Researcher: The target is HemK methyltransferase family member 1 from Boreoeutheria, possibly just one domain of it: MSGSRAGCCFSGLVGGSGSAPPPRQELVEWVLEEVAPRPHAVGAQGGPLILEVGCGSGAISLSLLSQLPQSRVIAVDKGEASICLTRENAQRLRLQDRIWIVPLDVTLEGSWAHLLSWGPMDLVVSNPPYVFHQDMEQLAPEILSYEDPAALDGGEKGMDIITHILALAPRLLKDSGSIFLEVDPRHPELVGGWLQSRPDLSLHLVAVRKDFCGRPRFLHIRRSGPQRGCPVHAWPGPQPARVPG

The starting binder is a nanobody: EVQLVESGGGLVQPGGSLRLSCAASGRTSSINFMGWYRQAPGKGRELVAGIFVRMGLPGYADSVKGRFTISRDNAKNTLYLQMNSLRPEDTAVYYCAFASSGEYGDFEDDIDYWGQGTLVTVSS

Co-folded model of the target and the binder:
């Protein structure tokens, strides 16, 4: 019974997890609810192209690949150990032909060049590390400690990764593409406010979900459909019957 | 060992089209990435378009999206780049590039095989 693998969402490595894996399983389930009932409804031939930022062990990516047989994943992480572990897990599960695993730090300027060439994506998924220094506390209810000055510095690490993803997502995502994030319970307000300060990104917070403990832990953000008068890419949203001339 | 030979370059007017071909010989069964790079005078090489063969995932530089299309003919072991709506800034030597791996962040360093290049000149 070795396994402290209980924290790993794809848990298929070792006889499955008997215990509910924590938030990563719920994130995967939400993505599946939004995509699986209509695997071809987005016009993709064969299923969604998914970017995972911060892939860790590959748990989210490999679970999505297993449950969406037509999906393809680009999985990025800056950690060499994470890249190696994800690669090993993909091979063990025989999913390696549908995942591209890329060492990449999304906070570095120019690093997104690799990702911009391979879009547009249907989805972006991430469970970014938060900068929860211990000043979040060990445990204080995160909302009750929202006076935390670190949350107001706007650039603390948890928000740094989130805002990098959101700032680049409009260039990575198809029109009406989605971003699913697992976050700290204080992030929904911060992200909502930040998105309001950046209307240029054409992103909006669609929904917030709670984990099974009742805490707001998951965000669904969508890129707006076609914008009238947008000089760059004012392509209307999907019109399945129309071939633009 | 794989050998790559490009063809199809030439002089073309802005707005015109060209189709580049890259004929591959040798054992290509281990190749996972196939792509086109270009190098304008005085510049470094840049990725123009690529495809991860096993995933079936094509990629394009922003500057060519919507104008260029990468494709393969497995029966002829040939990679193509269809270039439409050409612009003067597309002037460059275009190189075919194959790699067994694509998991590194800098694809150029991961390329195992390069062609000799074919010149494309777009001039009004």

How does it sit?

Modeller: Every structure and binding outcome here is a prediction from a modelled interface, not a measurement. Numbering runs sequentially along each chain, without an antibody scheme.

The binder's F33, F52, L57 and F107 gather around target W118, in a helix, while F52 and M55 meet target W100, on a strand. In CDR3, E103 forms a salt bridge with target R87. Framework residues Y60 and K65 hydrogen-bond to the target backbone at S117 and L116.

Researcher: What does I51L+M55Y+G59K do? In CDR2, M55 lies against target R98, I99 and W100, while I51 grazes target W118 and G59 grazes S117 and W118.

Modeller: The calculation strongly disfavors it and finds no reliable binding mode. Tyrosine and lysine both add bulk at the interface, but the mutations arrive together, so none can be singled out.

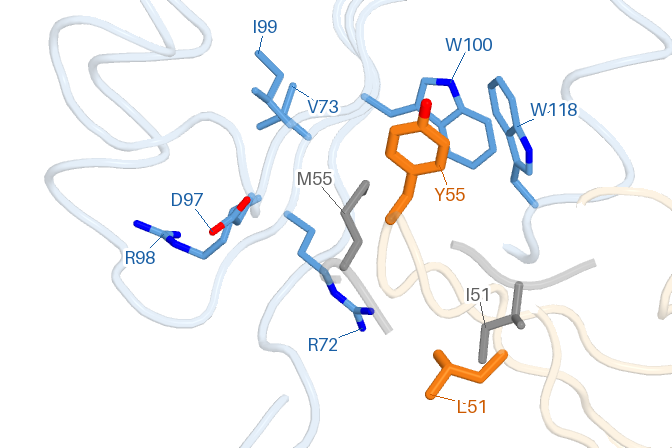
M55Y and I51L near target R98, I99, W100 and W118, with old side chains gray, new ones orange and target residues blue. Here and below, any dashes link polar atoms that lie close in one sampled model; the discussion ignores those that don't recur across predictions.

Researcher: And M55F alone, at that same R98 to W100 stretch of the target?

Modeller: It is also heavily disfavored, with no dependable pose. Phenylalanine keeps the hydrophobic character, so the likely problem is shape: a rigid ring cannot bend along the surface as methionine can.

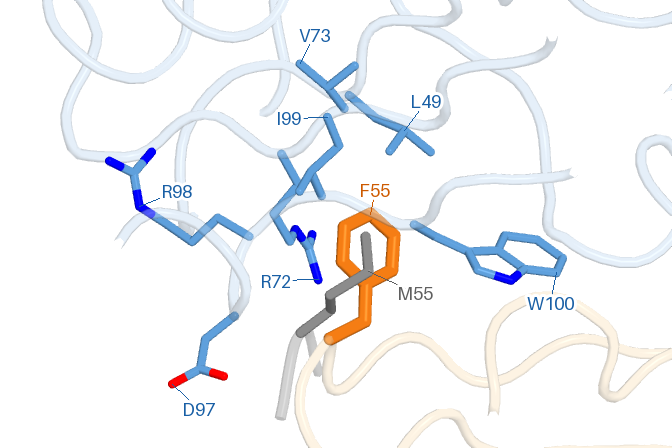
M55F beside target R72, R98, I99 and W100.

Researcher: Next is M55I+G102L+F107V. Besides M55, it changes CDR3, where G102 makes a backbone hydrogen bond to target W100 and F107 rests on target W118.

Modeller: This variant is disfavored by a wide margin, and its placement is uncertain. Branched isoleucine may fit poorly where methionine lay, but either CDR3 mutation could be responsible too.

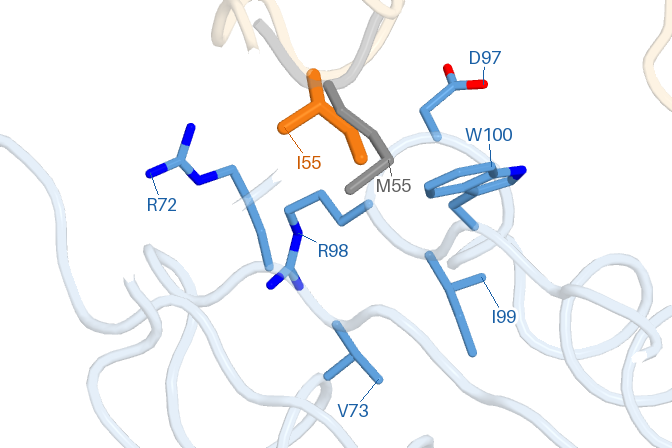
M55I overlaid on the earlier pose, near target R98, I99 and W100.

Researcher: F52, in CDR2, contacts both target tryptophans, W100 and W118. What about F52Y?

Modeller: It is strongly disfavored, and no convincing complex emerges. The only addition is a hydroxyl, which suggests that this spot lacks either room or a partner for a polar group.

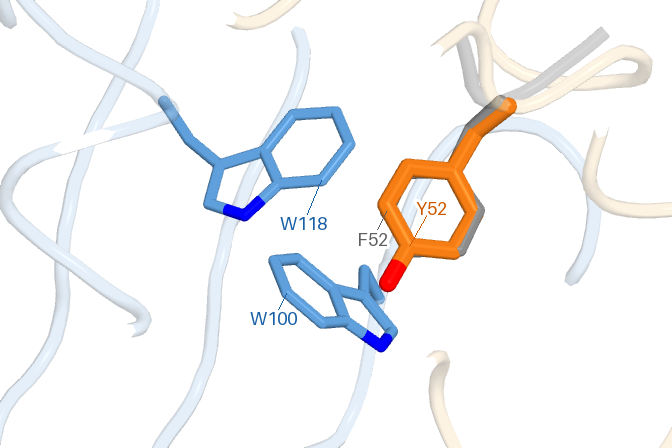
F52Y overlaid on the earlier pose, with target W100 and W118.

Researcher: G59 only brushes target S117 and W118. How does G59L fare?

Modeller: The calculation comes down heavily against it, leaving the pose unresolved. Leucine may be hard to accommodate with the surrounding binder residues as they are here.

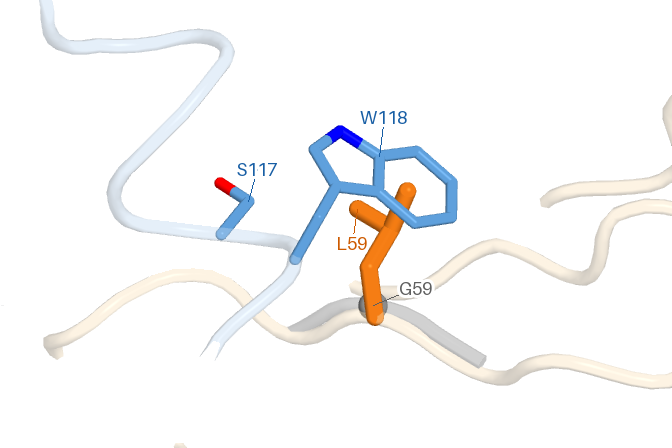
G59L overlaid on the earlier pose, with target S117 and W118.

Researcher: What about G102N, at the glycine whose backbone bonds to target W100?

Modeller: It is favored and becomes the current lead. N102 has no persistent target contact in this model, so the contacts do not explain the gain. Asparagine might restrain the loop, being less flexible than glycine.

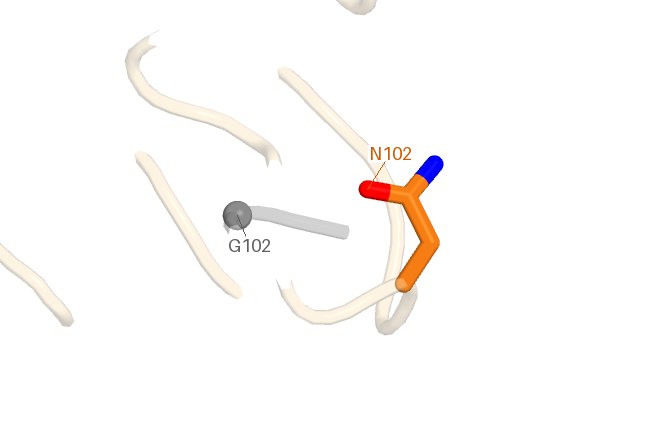
G102N, with the old binder overlaid on the new pose and no target residue near enough to draw.

Researcher: With N102 in place, what does R54G do? This CDR2 arginine lies against target D97 and forms a salt bridge with it.

Modeller: It is strongly disfavored, with no trustworthy pose. Glycine removes the charge pair and the side chain's packing, and may loosen CDR2 as well.

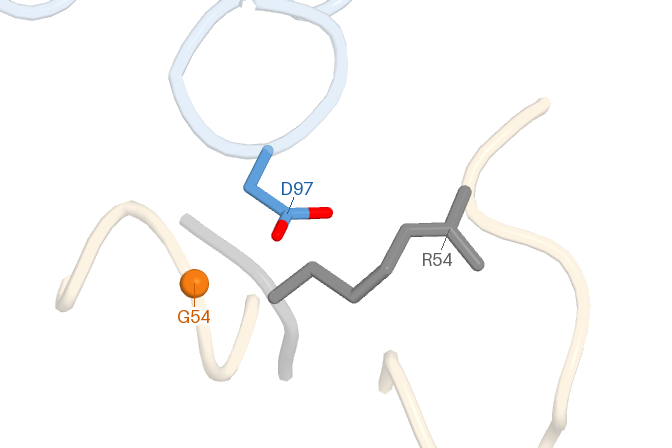
R54G beside target D97.

Researcher: Consider G50P+G56T+F107P. In CDR2, G50 skims target W118 and the G56 backbone bonds to target R72. F107 now rests against target H114.

Modeller: The calculation disfavors this sharply and cannot settle on a complex. Prolines restrict the backbone, and threonine resists conformations open to glycine, so distorted loops are plausible. The individual effects are unknown.

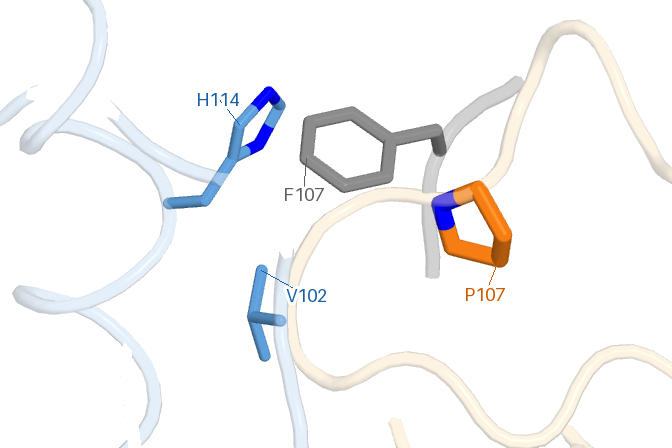
F107P overlaid on the earlier pose, with target V102 and H114.

Researcher: What if F52L replaces the ring that meets target W100 and W118?

Modeller: That is favored, and the current lead now carries F52L with G102N. Leucine keeps contact with both tryptophans. Given the tyrosine result, the site seems to prefer a compact nonpolar side chain, with no need for an aromatic one.

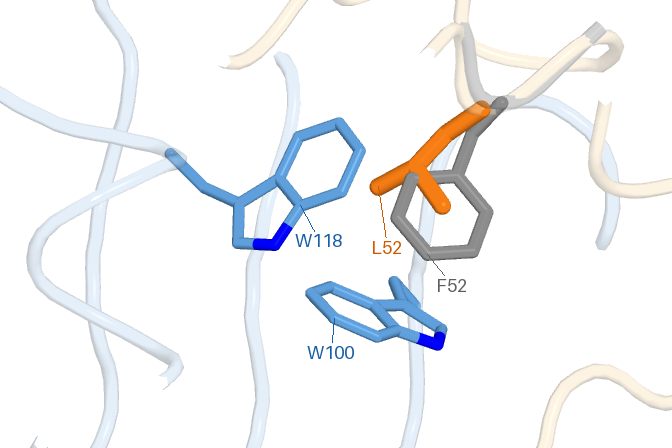
F52L with target W100 and W118.

Researcher: Next comes L57I+Y104R+F107E. L57 in CDR2 contacts target L49 and W118. Y104 in CDR3 covers target W100, V102 and P103, and F107 only grazes target H114.

Modeller: The variant is disfavored, though less severely than the earlier losses. I57 keeps target L49 but trades W118 for R72, and R104 retains only target P103. E107 touches and hydrogen-bonds to target H114, while the bond to target R72 passes from the backbone of G56 to that of M55. Lost packing on the tryptophans may outweigh the new polar contact.

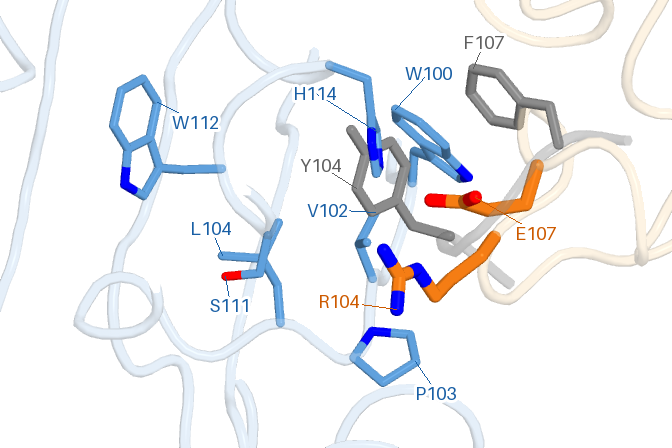
Y104R and F107E near target W100, V102, P103 and H114.

Researcher: And F107V alone, given that light touch on target H114?

Modeller: The calculation is essentially indifferent, so the current lead keeps F107. Valine grazes H114 too. New hydrogen bonds run from the E103 backbone to target W100 and from Y104 to the backbone of target P103, without net benefit. The ring appears dispensable in this setting.

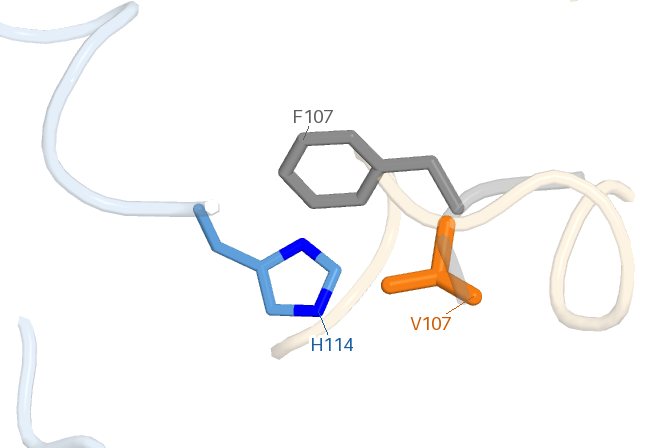
F107V near target H114, with the old binder overlaid on the new pose.

Researcher: What about G50D+L52F+Y104I? G50 is just within reach of target W118, L52 meets both tryptophans, and Y104 covers target W100, V102 and P103.

Modeller: It is heavily disfavored and has no well-defined pose. It undoes the favored leucine, shrinks the tyrosine and puts a charge near W118. Any of these could contribute.

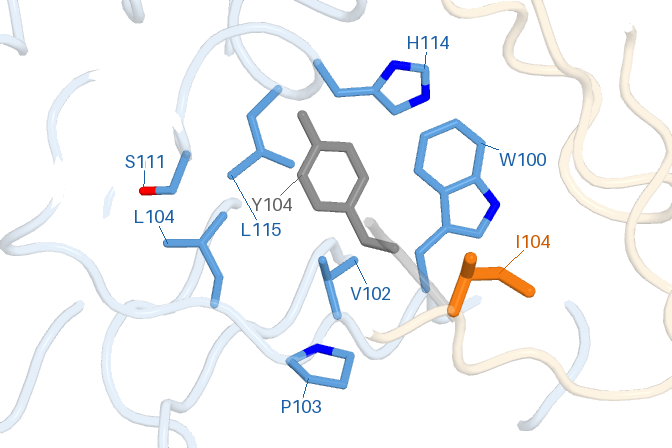
Y104I near target W100, V102, P103 and H114.

Researcher: L57V+P58D+G59F changes a run of CDR2. L57 lies on target L49 and W118, P58 brushes W118, and G59 brushes S117 and W118.

Modeller: This is strongly disfavored too, with the binder's position left in doubt. Shortening the leucine, swapping proline for a charge and adding a ring may reshape the segment too much, though the causes cannot be separated.

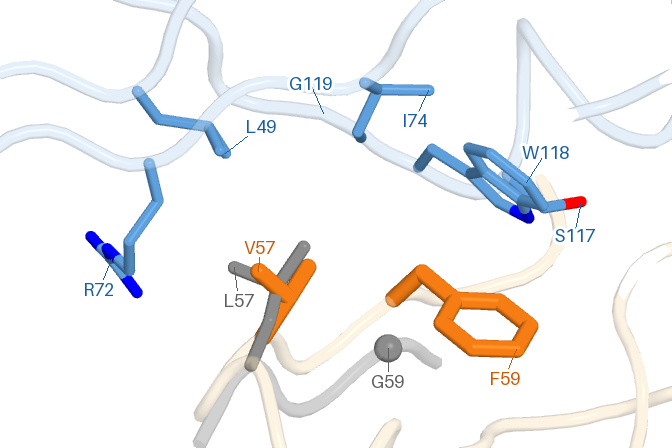
L57V and G59F near target L49, I74, S117 and W118.

Researcher: G105, in CDR3, has no lasting contact with the target. What does G105A do?

Modeller: The calculation favors it, and it joins N102 and L52 in the current lead. Alanine makes only slight contact with target W100. That seems too little to explain the gain, so a steadier loop may be part of it.

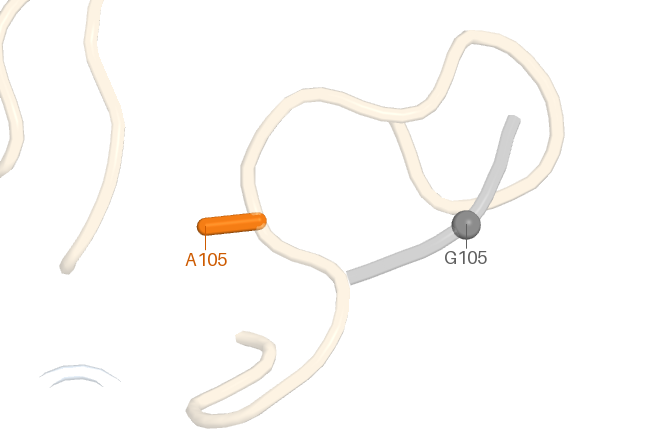
G105A, with the old binder overlaid on the new pose and no target residue near enough to draw.

Researcher: Now take G59L+Y104G+D106L. G59 still skims target S117 and W118, and Y104 now rests on target P103. D106, in CDR3, touches and hydrogen-bonds to target H114 and W118.

Modeller: The combination is favored, and all its mutations enter the current lead. L59 presses on target W118, and L106 contacts both W100 and W118. The G104 backbone hydrogen-bonds to target W100 and to the backbone of target I101.

Elsewhere, D62 gains contact with target L116, E103 with target I101, and the A105 backbone bonds to target H114. F33 and L57 lose target W118, and Y60 loses a backbone bond to target S117, although those backbones stay linked.

Plausibly, glycine lets CDR3 approach the target strand while the leucines cover the tryptophans. No mutation can take sole credit. G59L was strongly disfavored alone in the starting design, so its effect appears to depend on the other changes.

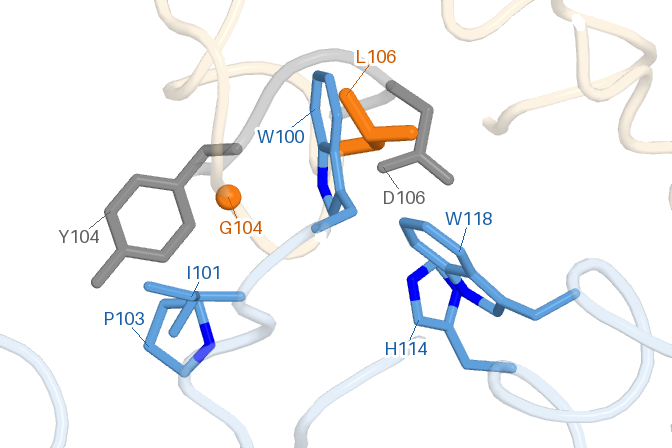
D106L and Y104G near target W100, I101, P103, H114 and W118.

Researcher: L52 still sits against target W100 and W118. How does L52K fare?

Modeller: It is disfavored by a large margin, and no credible pose remains. Burying a charged amine here is probably costly, consistent with the poor result for tyrosine's hydroxyl.

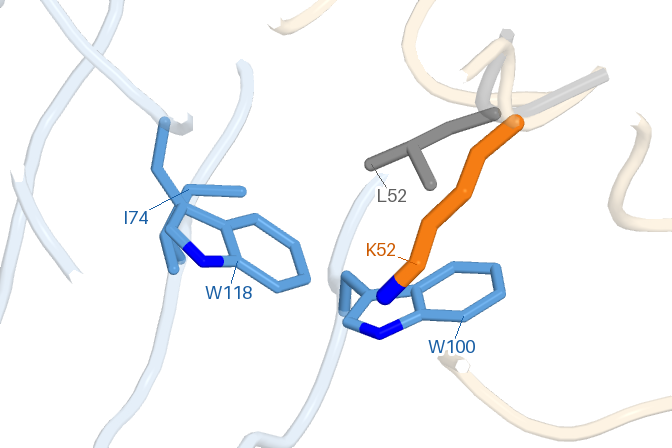
L52K overlaid on the earlier pose, with target I74, W100 and W118.

Researcher: And M55E? M55 now contacts target R72, I74, R98, I99 and W100, and its backbone bonds to R72.

Modeller: The calculation strongly disfavors it, again without a secure placement. Despite the nearby arginines, glutamate probably suits this partly hydrophobic surface poorly. Together with phenylalanine, that suggests the position needs both flexibility and nonpolar character.

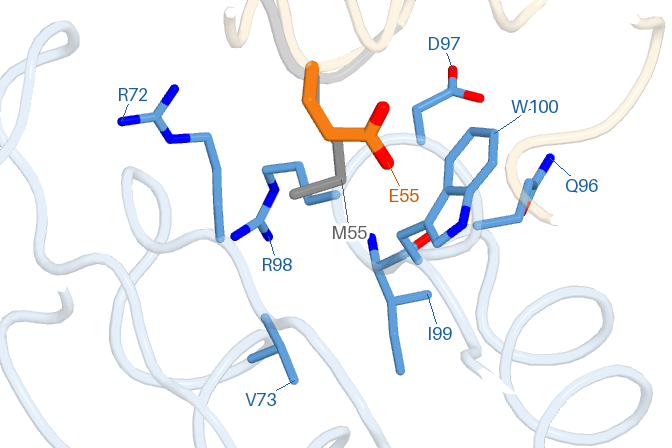
M55E overlaid on the earlier pose, near target R72, R98, I99 and W100.

Researcher: Which design comes out best overall?

Modeller: The one carrying F52L+G59L+G102N+Y104G+G105A+D106L is strongly favored over the start, and its interface is predicted with confidence. Its sequence is: EVQLVESGGGLVQPGGSLRLSCAASGRTSSINFMGWYRQAPGKGRELVAGILVRMGLPLYADSVKGRFTISRDNAKNTLYLQMNSLRPEDTAVYYCAFASSNEGALFEDDIDYWGQGTLVTVSS

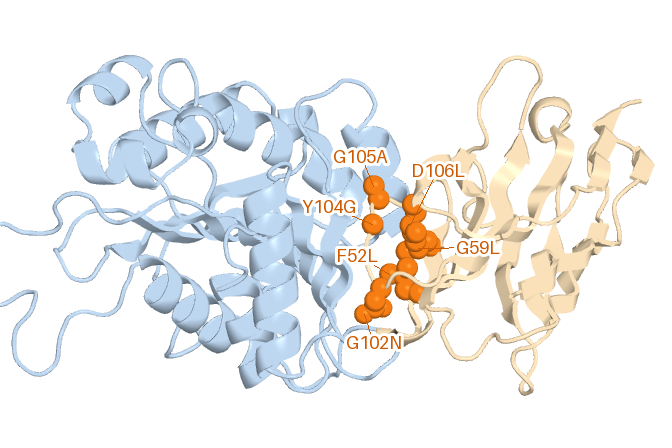
The whole final complex, with the target pale blue, the binder pale orange and side chains that differ from the start as orange spheres.

Researcher: So what does this target want from a binder?

Modeller: The predictions favor nonpolar cover for target W100 and W118, supplied here by leucines at binder positions 52, 59 and 106. They also favor flexible M55 across target R72, I74 and R98 to W100, and positively charged R54 opposite target D97.

In CDR3, the favored design has small residues at 104 and 105, whose backbones bond to target W100, I101 and H114. E103 pairs with target R87, and N102 now bonds to the backbone of target Q96. Framework Y60 and K65 hold the target backbone at S117 and L116. F107 touches target L104 and H114, though valine did about as well in an earlier lead.

The predictions argue against polar or charged groups at binder position 52, a ring or acid at 55, and removing the arginine at 54. Leucine at 59 is favored only in company, as part of the variant that also reshapes CDR3.